Substitutions in an antibody against glutaredoxin

A tyrosine, lodged with a proline between two active-site cysteines, marks the site this antibody Fv faces on a glutaredoxin from Erythrobacteraceae.

Target sequence: MANVEIYTKDYCPYCHLAKSILRQHGADYNEHSLTEYPELFRDMVARADGRMTVPQIFIDGVPIGGADQLSTMEEQGKLKELLQRKQAA

Starting antibody: VH: EVQLVQSGAEVKKPGESLKISCKGSGYTLTYSIAGWVRQMPGKGLEWMGLIDPEEDKIEYSPSFQGQVTISADKSITTAYLQWSSLKASDTAMYYCARIWILRREFKMSWGQGTLVTVSS VL: DIVMTQTPLSSPVTLGQPASISCRSSQSLYEDDGNSQMSWLQQRPGQPPRLLIYEVGYRASGVPDRFSGSGAGTDFTLKISRVEAEDVGVYYCMQMYQGPLTFGGGTKVEIK

Predicted starting complex, target first:
């Protein structure tokens, strides 16, 4: 079971899309709301290689990108495996 | 094609309660955020708030926080706007909107509006 | 809250002539991929609003190509290349960059 984090803001359609995709695959994600915790903005930017927009998704600490990248992975059938995979021994 | 049908016009007195509805068709709620917009007579548009039915998350604009209740019933694809005690200043046209994204395209659909008249 | 300021308040236009509507935000609507979450709506007399333009410059489905949007940062423009009678109404900019969502005050386009 992968560790999923997502940075979001209120009133964000792309954030809604990303969370909907994750929920459809049964992912328990940790949501970091920049509306509630604006101080986390710098943390997001640093982890996302300088990207400043939401959403930003991380799976097992690896930056996935935003809703576009997540949607692409889902369309390619790769997301389910990534969310269910444990690191190979 | 998404269609939003709102409940009919209302004539109410101050102090009365009211719940108006916005039913979506040709579309599932699981991919949309519902919102309510007020337009006072002769005035512009004001966002009142949004609801994400999947998370049961409601985000009110500050001037409407505590003034109205926004809710949704996912099972019948319907969003609601409620007042516990209407004021004459609530006289306005109320629109619902649905917002979603399909293949990175931003989409928006609007209901026909519900005129609410509050007078003594 | 992000304040959206539209100018002009009223734009009387001769049929077939262009119209230009400006919208300014109180803070930058920055977007990493060059597209801000800023939209334009049209409200014809007696009708609900409809989406014209999303993400600054993309036309919504069914919107004629005489409508175009441009801008970046804090300054955005809606243009109608040749105004037709059906274009009469009030136009609103709207930002979805930061909650709460906010509209501009509206610009009335009318035929003179």
């Amino acid at each position: 079971m992968a560790n999923v984090e997502i940075y979001t803001k209120d009133y964000c359609p792309y954030c809604h899309l990303a969370k909907s995709i994750l929920r459809q695959h049964g992912a328990d994600y940790n949501e970091h709301s920049l509306t509630e915790y604006p101080e986390l903005f710098r943390d997001m930017v640093a982890r996302a290689d300088g990207r400043m927009t939401v959403p930003q998704i991380f799976i097992d600490g690896v930056p996935i990108g935003g809703a576009d990248q997540l949607s692409t992975m889902e369309e390619q059938g790769k997301l389910k495996e990534l969310l269910q995979r444990k690191q190979a021994a | 094609e998404v269609q939003l049908v709102q409940s009919g016009a209302e004539v109410k007195k101050p102090g009365e309660s009211l719940k108006i509805s916005c039913k979506g068709s040709g579309y599932t709620l699981t991919y949309s955020i519902a919102g309510w917009v007020r337009q006072m007579p002769g005035k512009g548009l004001e966002w009142m708030g949004l609801i994400d039915p999947e998370e049961d998350k409601i985000e009110y604009s500050p001037s409407f926080q505590g003034q109205v209740t926004i809710s949704a019933d996912k099972s019948i694809t319907t969003a609601y706007l409620q007042w516990s005690s209407l004021k004459a200043s609530d006289t306005a046209m109320y629109y619902c909107a649905r917002i979603w994204i399909l293949r990175r395209e931003f989409k928006m659909s609007w209901g026909q509006g519900t005129l609410v008249t509050v007078s003594s | 809250d992000i304040v959206m300021t539209q100018t002009p308040l009223s734009s009387p236009v001769t049929l077939g002539q262009p119209a230009s509507i400006s919208c300014r935000s109180s803070q930058s609507l920055y977007e990493d991929d060059g597209n801000s979450q800023m939209s334009w709506l049209q409200q014809r007399p007696g009708q609900p609003p409809r989406l014209l333009i999303y993400e600054v410059g993309y036309r919504a489905s069914g919107v004629p190509d005489r409508f175009s949007g441009s801008g970046a940062g804090t300054d955005f423009t809606l243009k109608i290349s040749r105004v037709e009678a059906e274009d009469v109404g009030v136009y609103y900019c709207m930002q979805m960059y930061q909650g709460p969502l906010t509209f501009g005050g509206g610009t009335k386009v009318e035929i003179k």

All structures here are computer models, and every effect on binding is predicted from them rather than measured. Numbering runs sequentially along each chain. Antibody residues are marked heavy or light, and all others belong to the target.

At the start, the target's Tyr14 lies against heavy Ile101 and light Gln37, and Pro13 against heavy Ile33, heavy Ile99 and light Met96. Each mutant is made from and compared with the reference, the best design so far.

1. How do heavy serine 32 to glutamine, heavy phenylalanine 106 to isoleucine and light methionine 96 to tryptophan affect affinity? No discernible effect is predicted, so the reference stands. Light Trp96 rests on Pro13 as the methionine does, one nonpolar group standing in for another. Heavy position 32 has no lasting contact either way, and heavy Ile106 only grazes Tyr14.

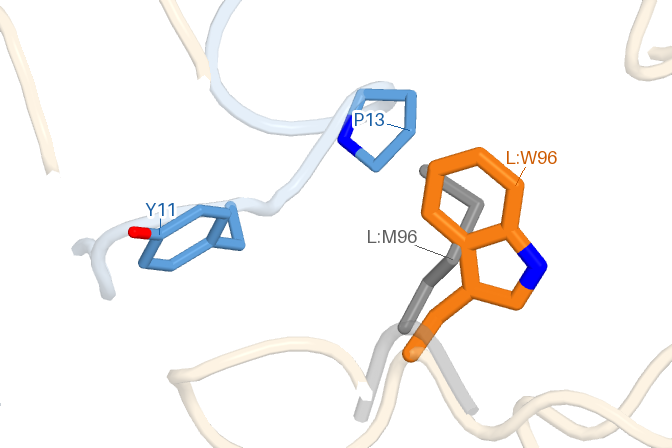
Light methionine 96 to tryptophan near Tyr11 and Pro13, with the old side chain gray, the new one orange and target residues blue. Each close-up shows one of several predicted models, with close polar atoms joined by dashes; the discussion ignores those that don't recur across predictions.

2. What is the expected outcome of heavy leucine 50 to glutamine with heavy isoleucine 101 to aspartate? Binding is predicted to diminish, and neither is kept. The mutant cannot be placed reliably, so its contacts are unknown. Heavy Ile101, in CDR-H3, lies against Tyr14 and Leu17, where a carboxylate would plausibly lose water for little return, though the glutamine may also contribute.

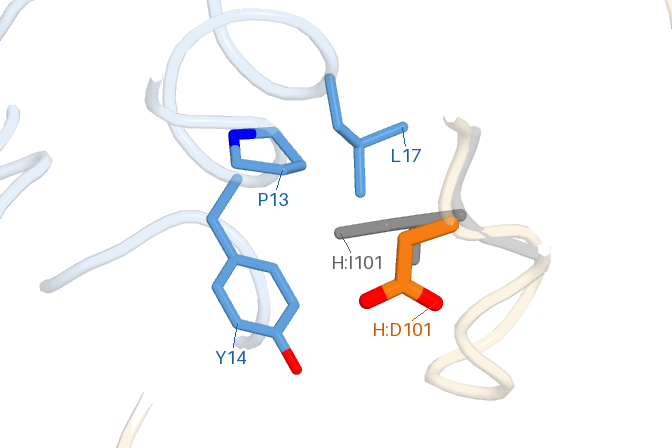
Heavy isoleucine 101 to aspartate, overlaid on the reference pose, with Pro13, Tyr14 and Leu17.

3. Do heavy tyrosine 31 to histidine and heavy tryptophan 100 to serine strengthen the antibody's hold? Yes, predicted binding is much stronger, and this mutant becomes the reference. In CDR-H1, the smaller histidine ring stays against Gln24 but hydrogen bonds to Ser20 instead of Gln24. Heavy Ser100 brushes Leu17, replacing a bulky ring with no stable target contact. Heavy Leu50 now reaches Pro13, and heavy Ser61 bonds to Tyr11. Heavy Glu55 moves its hydrogen bond from Tyr29 to His16, while heavy Ile101 leaves Tyr14. Smaller side chains may let the antibody seat better, but neither substitution can take the credit alone.

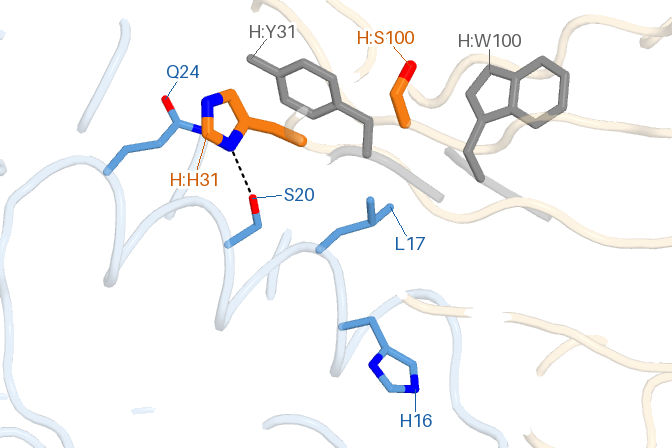
Heavy tyrosine 31 to histidine and heavy tryptophan 100 to serine, with His16, Leu17, Ser20 and Gln24.

4. Are heavy glutamate 55 to serine, heavy phenylalanine 106 to leucine and light methionine 96 to phenylalanine an upgrade? No, they are a large predicted downgrade and are dropped. Heavy Glu55, in CDR-H2, forms a salt bridge with Lys19 and a hydrogen bond with His16, and the short, neutral serine makes neither. The other two positions keep their partners, but heavy Leu50 and heavy Ile99 come off Pro13, so both polar and nonpolar losses may count.

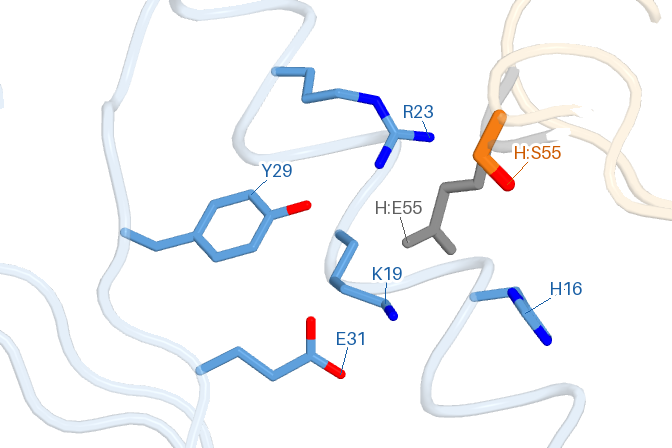
Heavy glutamate 55 to serine, with His16, Lys19 and Arg23.

5. Do heavy isoleucine 101 to asparagine and heavy arginine 104 to histidine weaken the interaction? Yes, it is predicted to weaken greatly, and the reference stays. No dependable pose emerges. In the reference, heavy Ile101 nestles among Leu17, Ala67, Asp68 and Ser71, and the backbone of heavy Arg104 bonds to Ser71. Both polar replacements of the isoleucine accompany losses, suggesting a need for hydrocarbon, although neither is tested alone.

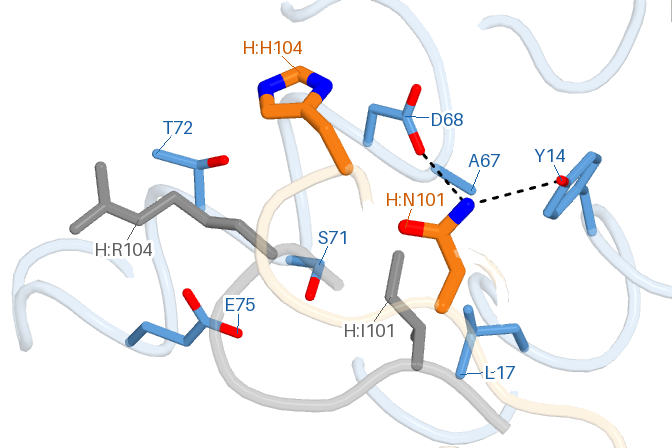
Heavy isoleucine 101 to asparagine and heavy arginine 104 to histidine, with Leu17, Ala67, Asp68 and Ser71.

6. What do heavy glutamate 59 to leucine and heavy isoleucine 101 to leucine do to affinity? Computed affinity falls sharply, so both are discarded. Heavy Leu59 still touches Tyr11 but cannot make the glutamate's hydrogen bonds to His16 and the Tyr11 backbone. Those bonds may outweigh any repulsion between the glutamate and Asp10. Heavy Leu101 keeps the isoleucine's partners except Asp68, and heavy Ile99 loses Pro13.

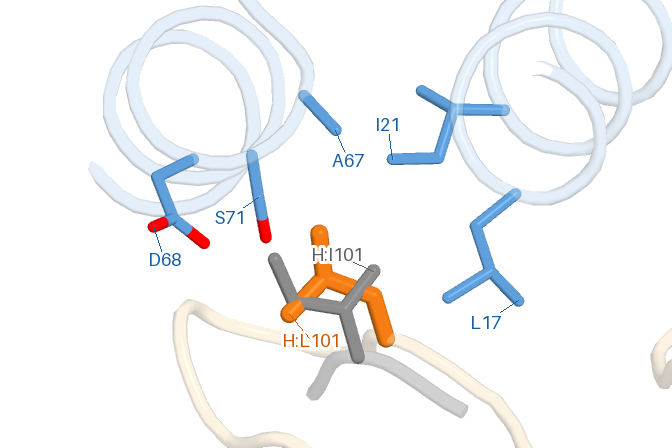
Heavy isoleucine 101 to leucine, with Leu17, Ala67, Asp68 and Ser71.

7. What should follow from heavy lysine 57 to tyrosine, light aspartate 32 to alanine and light glutamine 37 to methionine? Much poorer binding is expected, and none is retained. The mutant's placement is uncertain, but each substitution removes a polar partner. In the reference, heavy Lys57 pairs with Asp10, light Asp32 pairs with Arg51, and light Gln37 hydrogen bonds to the Val54 backbone. Their separate costs are unknown.

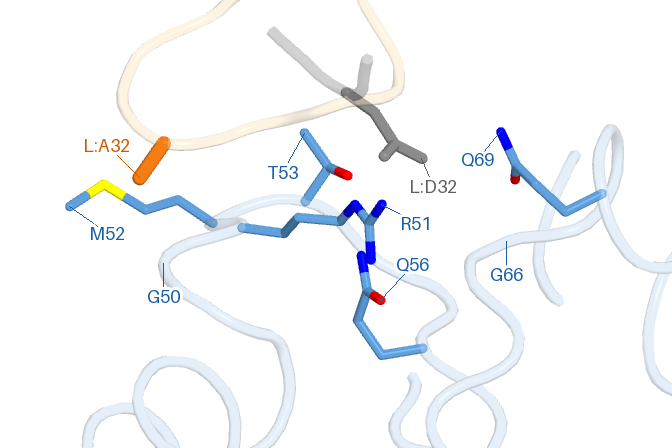
Light aspartate 32 to alanine, overlaid on the reference pose, with Arg51, Met52 and Thr53.

8. Do heavy glutamate 59 to isoleucine and light glutamate 55 to tryptophan tighten the hold? No, modelled binding is far weaker, leaving the reference unchanged. There is no trustworthy structure to inspect. Isoleucine cannot supply the side-chain hydrogen bonds to Tyr11 and His16, and tryptophan puts a large ring where light Glu55, in CDR-L2, bonds to Tyr14. Either could explain the loss.

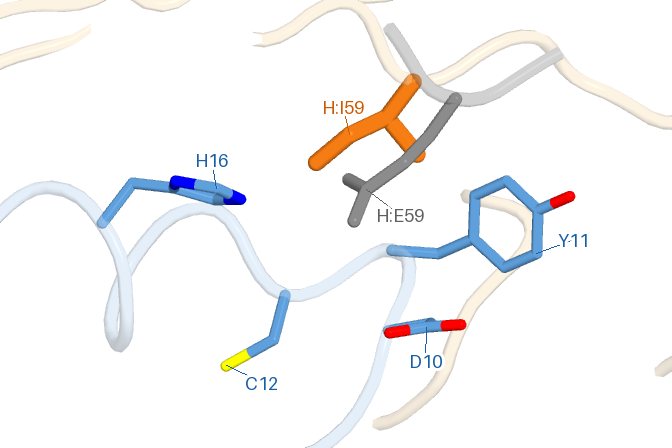
Heavy glutamate 59 to isoleucine, with Asp10, Tyr11 and His16.

9. Do heavy arginine 104 to serine and light glycine 99 to leucine improve on the reference? No, the prediction is a steep downgrade, and both are set aside. The pose is unresolved. Heavy Arg104 bonds to Ser71 through its backbone, which serine also has, and light Gly99 only skims Tyr11, so the old contacts explain little. Leucine might crowd Tyr11 or strain the CDR-L3 turn.

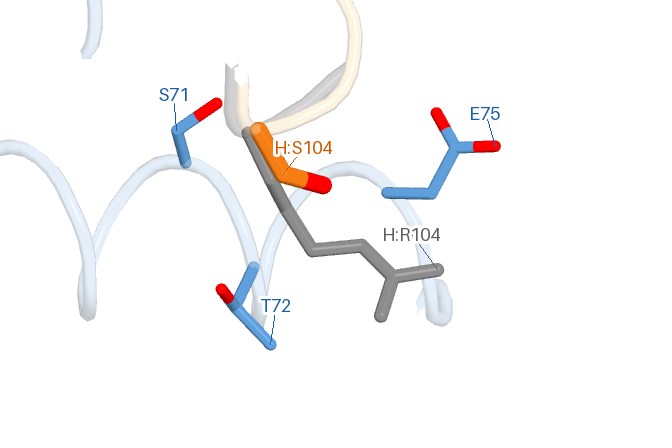
Heavy arginine 104 to serine, overlaid on the reference pose, with Ser71, Thr72 and Glu75.

10. Do heavy serine 100 to leucine and heavy arginine 103 to histidine loosen the interaction? Yes, a large weakening is predicted, so neither carries forward. Leucine loses the serine's faint touch on Leu17, while histidine lies against Glu75 as arginine does. These small differences hardly account for the result. The cost may be indirect, since heavy Leu50 leaves Pro13 and heavy Glu55 loses His16, though other contacts form.

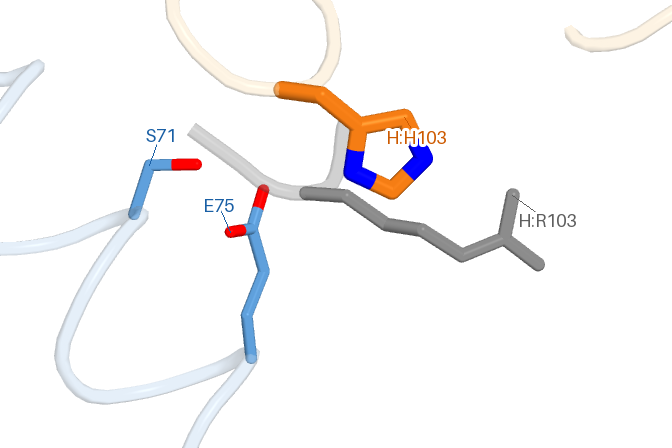
Heavy arginine 103 to histidine, with Ser71 and Glu75.

11. How does affinity respond to heavy leucine 50 to glutamine with heavy serine 100 to alanine? Predicted affinity drops greatly, and the reference holds. The mutant has no reliable pose. Heavy Leu50 rests on the rings of Tyr11 and Pro13, which probably suit an amide less well, whereas heavy Ser100 hardly meets the target. The glutamine also appears in mutant 2, but never alone.

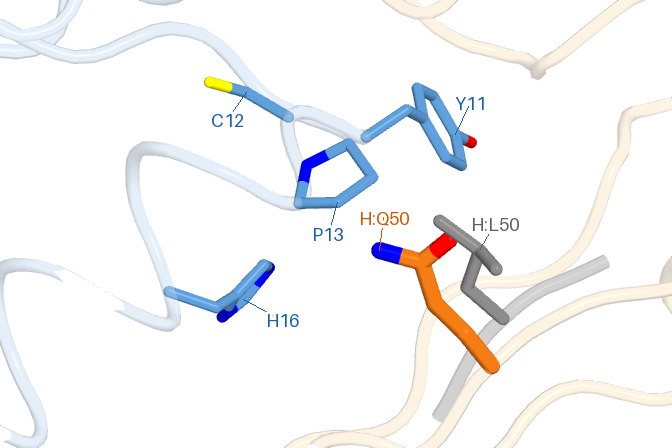
Heavy leucine 50 to glutamine, with Tyr11, Pro13 and His16.

12. What is the likely result of heavy glutamate 55 to isoleucine with light glutamine 37 to arginine? Binding is expected to be much diminished, and the pair is dropped. Heavy Ile55 touches Lys19 and Arg23 but offers neither a countercharge nor a bond to His16. Light Arg37 preserves the contacts with Tyr14 and Val54, yet light Asp32 loses its salt bridge to Arg51. Packing alone seems a poor replacement for charge pairing.

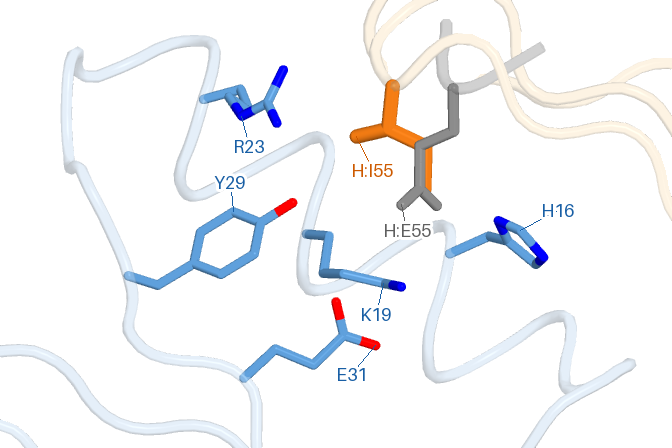
Heavy glutamate 55 to isoleucine, with His16, Lys19 and Arg23.

13. Do light leucine 29 to tyrosine and light tyrosine 97 to valine strengthen binding? No, predicted binding stays roughly where it is, and the reference remains. Light position 29 grazes Thr53 with either side chain, and the smaller light Val97 gives up most of the tyrosine's contact there. Light Glu31 gains hydrogen bonds to the Met52 and Thr53 backbone, perhaps compensating.

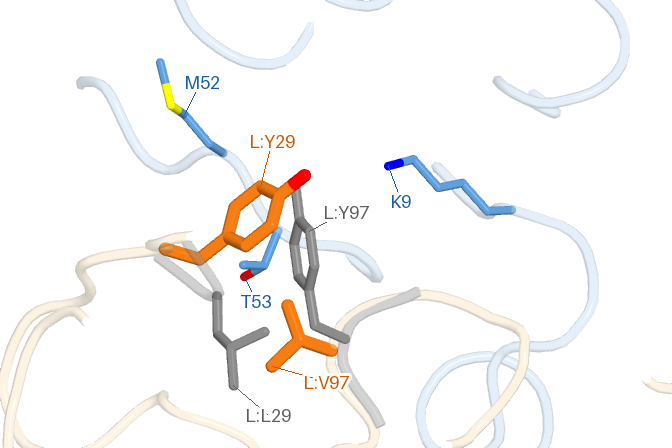
Light leucine 29 to tyrosine and light tyrosine 97 to valine, with Lys9, Met52 and Thr53.

14. Is heavy leucine 50 to tyrosine with heavy glutamate 59 to histidine an upgrade? No, it is a large computed downgrade and is not kept. The new contacts cannot be assigned with confidence. Both original CDR-H2 residues lie against Tyr11, so two added rings may crowd it and disturb the hydrogen bonds the glutamate supplies.

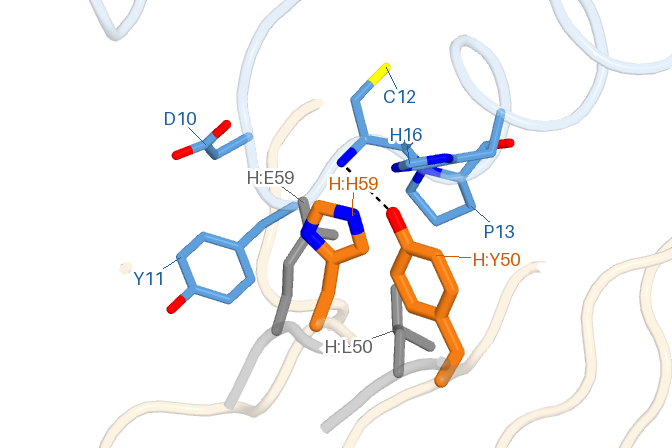
Heavy leucine 50 to tyrosine and heavy glutamate 59 to histidine, with Asp10, Tyr11, Pro13 and His16.

15. Do light glutamate 31 to histidine, light glutamine 37 to methionine and light methionine 96 to tyrosine weaken the interaction? Yes, the modelled interaction is far weaker, and all are discarded. No convincing pose results. Light Met37 cannot reproduce the amide's bond to Val54, and light Tyr96 puts a rigid ring and a hydroxyl where methionine fits against Pro13 and Tyr14. Both are plausible causes, while light Glu31 has only a glancing contact with Thr53 to lose.

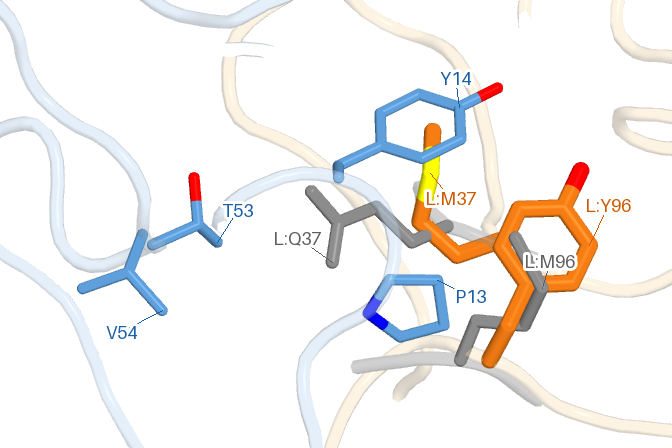
Light glutamine 37 to methionine and light methionine 96 to tyrosine, with Pro13, Tyr14 and Val54.

16. How do light glutamine 37 to tyrosine, light glutamate 55 to arginine and light leucine 101 to isoleucine change affinity? Predicted affinity decreases sharply, so the reference stands. Light Arg55 turns a like-charge approach to Asp68 into a salt bridge, and light Tyr37 also bonds to Asp68. However, the original hydrogen bonds to Tyr14 and Val54 vanish, and light Ile101 keeps Pro13 but loses Tyr11. Satisfying Asp68 apparently does not repay these losses.

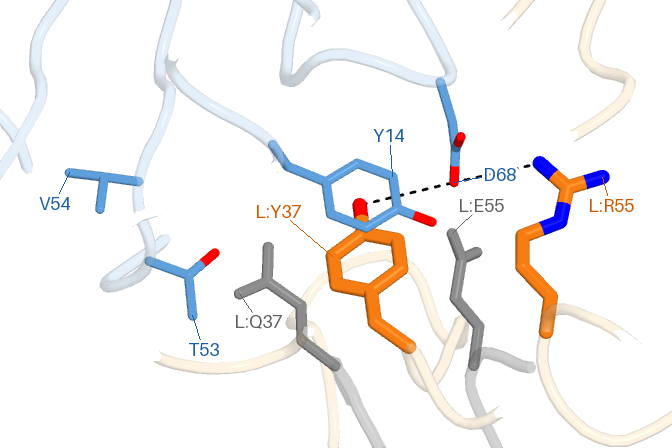
Light glutamine 37 to tyrosine and light glutamate 55 to arginine, with Tyr14, Val54 and Asp68.

17. What is expected of heavy arginine 103 to glycine with light tyrosine 97 to aspartate? Binding is predicted to improve, and this mutant becomes the reference. Heavy Gly103 gives up the arginine's contact with Glu75 and takes over the backbone bond to Ser71 from heavy Arg104. Heavy Ile101 regains Tyr14, perhaps because glycine frees CDR-H3 to settle. Light Asp97 lacks the tyrosine's packing on Thr53 and just reaches Lys9, while light Tyr30 meets Phe41 and light Asp32 bonds to Gln56. The gain belongs to the pair.

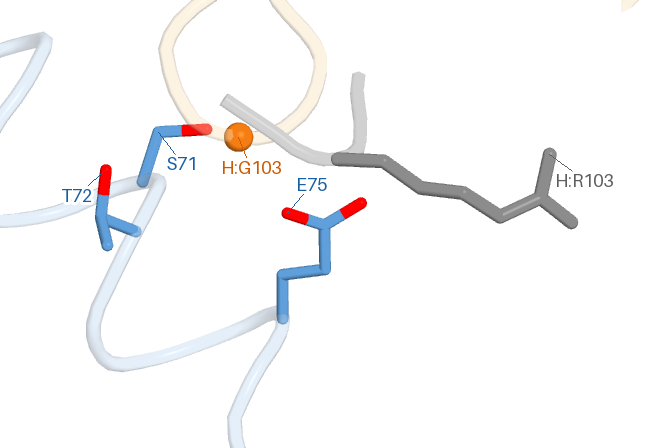
Heavy arginine 103 to glycine, with Ser71, Thr72 and Glu75.

18. Are heavy arginine 104 to proline, light tyrosine 30 to leucine and light glutamine 98 to aspartate an upgrade? Yes, they are a predicted upgrade, and all are kept. In CDR-L3, light Asp98 turns a hydrogen bond with Lys9 into a salt bridge. Light Leu30 holds Met52 but releases Phe41. Heavy Pro104 only brushes Asp68, Thr72 and Glu75, surrendering the salt bridge to Asp68 that arginine makes in this reference. The new charge pair or a stiffer CDR-H3 may outweigh those losses.

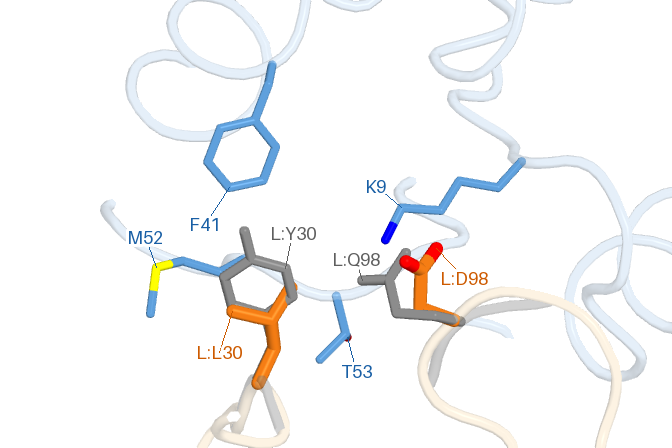
Light tyrosine 30 to leucine and light glutamine 98 to aspartate, with Lys9, Phe41 and Met52.

Mutant 18 is the best design overall, with a confidently modelled interface and far better predicted binding than the start. It carries heavy His31, Ser100, Gly103 and Pro104, and light Leu30, Asp97 and Asp98.

Final antibody: VH: EVQLVQSGAEVKKPGESLKISCKGSGYTLTHSIAGWVRQMPGKGLEWMGLIDPEEDKIEYSPSFQGQVTISADKSITTAYLQWSSLKASDTAMYYCARISILGPEFKMSWGQGTLVTVSS VL: DIVMTQTPLSSPVTLGQPASISCRSSQSLLEDDGNSQMSWLQQRPGQPPRLLIYEVGYRASGVPDRFSGSGAGTDFTLKISRVEAEDVGVYYCMQMDDGPLTFGGGTKVEIK

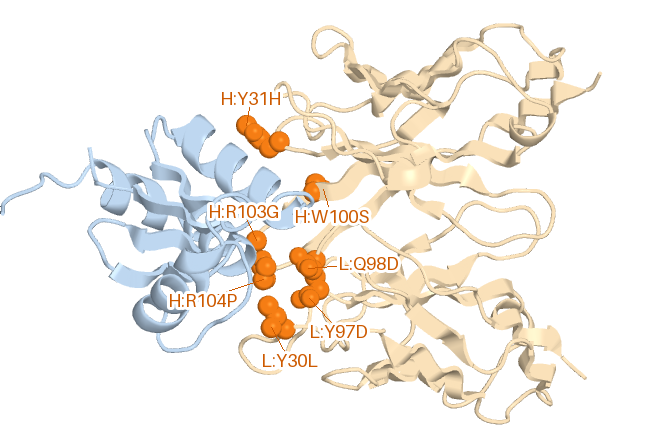
The whole final complex, with the target pale blue, the antibody pale orange and side chains that differ from the start as orange spheres.

The predictions favor a nonpolar center over Pro13, Tyr14 and Leu17, supplied by heavy Ile33, Ile99, Ile101 and Phe106 and by light Met96 and Leu101. Around it they favor hydrogen-bonding side chains: heavy His31 for Ser20 and Gln24, heavy Glu59 for Tyr11 and His16, light Gln37 for Val54, and light Glu55 for Tyr14. At the rim they favor opposite charges, with heavy Glu55 facing Lys19 and Arg23, heavy Lys57 facing Asp10, light Asp32 and Asp33 near Arg51, and light Asp98 facing Lys9.

Because the substitutions come in groups, advice on any single position is an inference. The predictions lean toward serine, glycine and proline at heavy positions 100, 103 and 104, respectively. They disfavor polar replacements at heavy positions 50 and 101, loss of the acids at heavy positions 55 and 59, and giving up established hydrogen bonds to relieve a nearby like charge.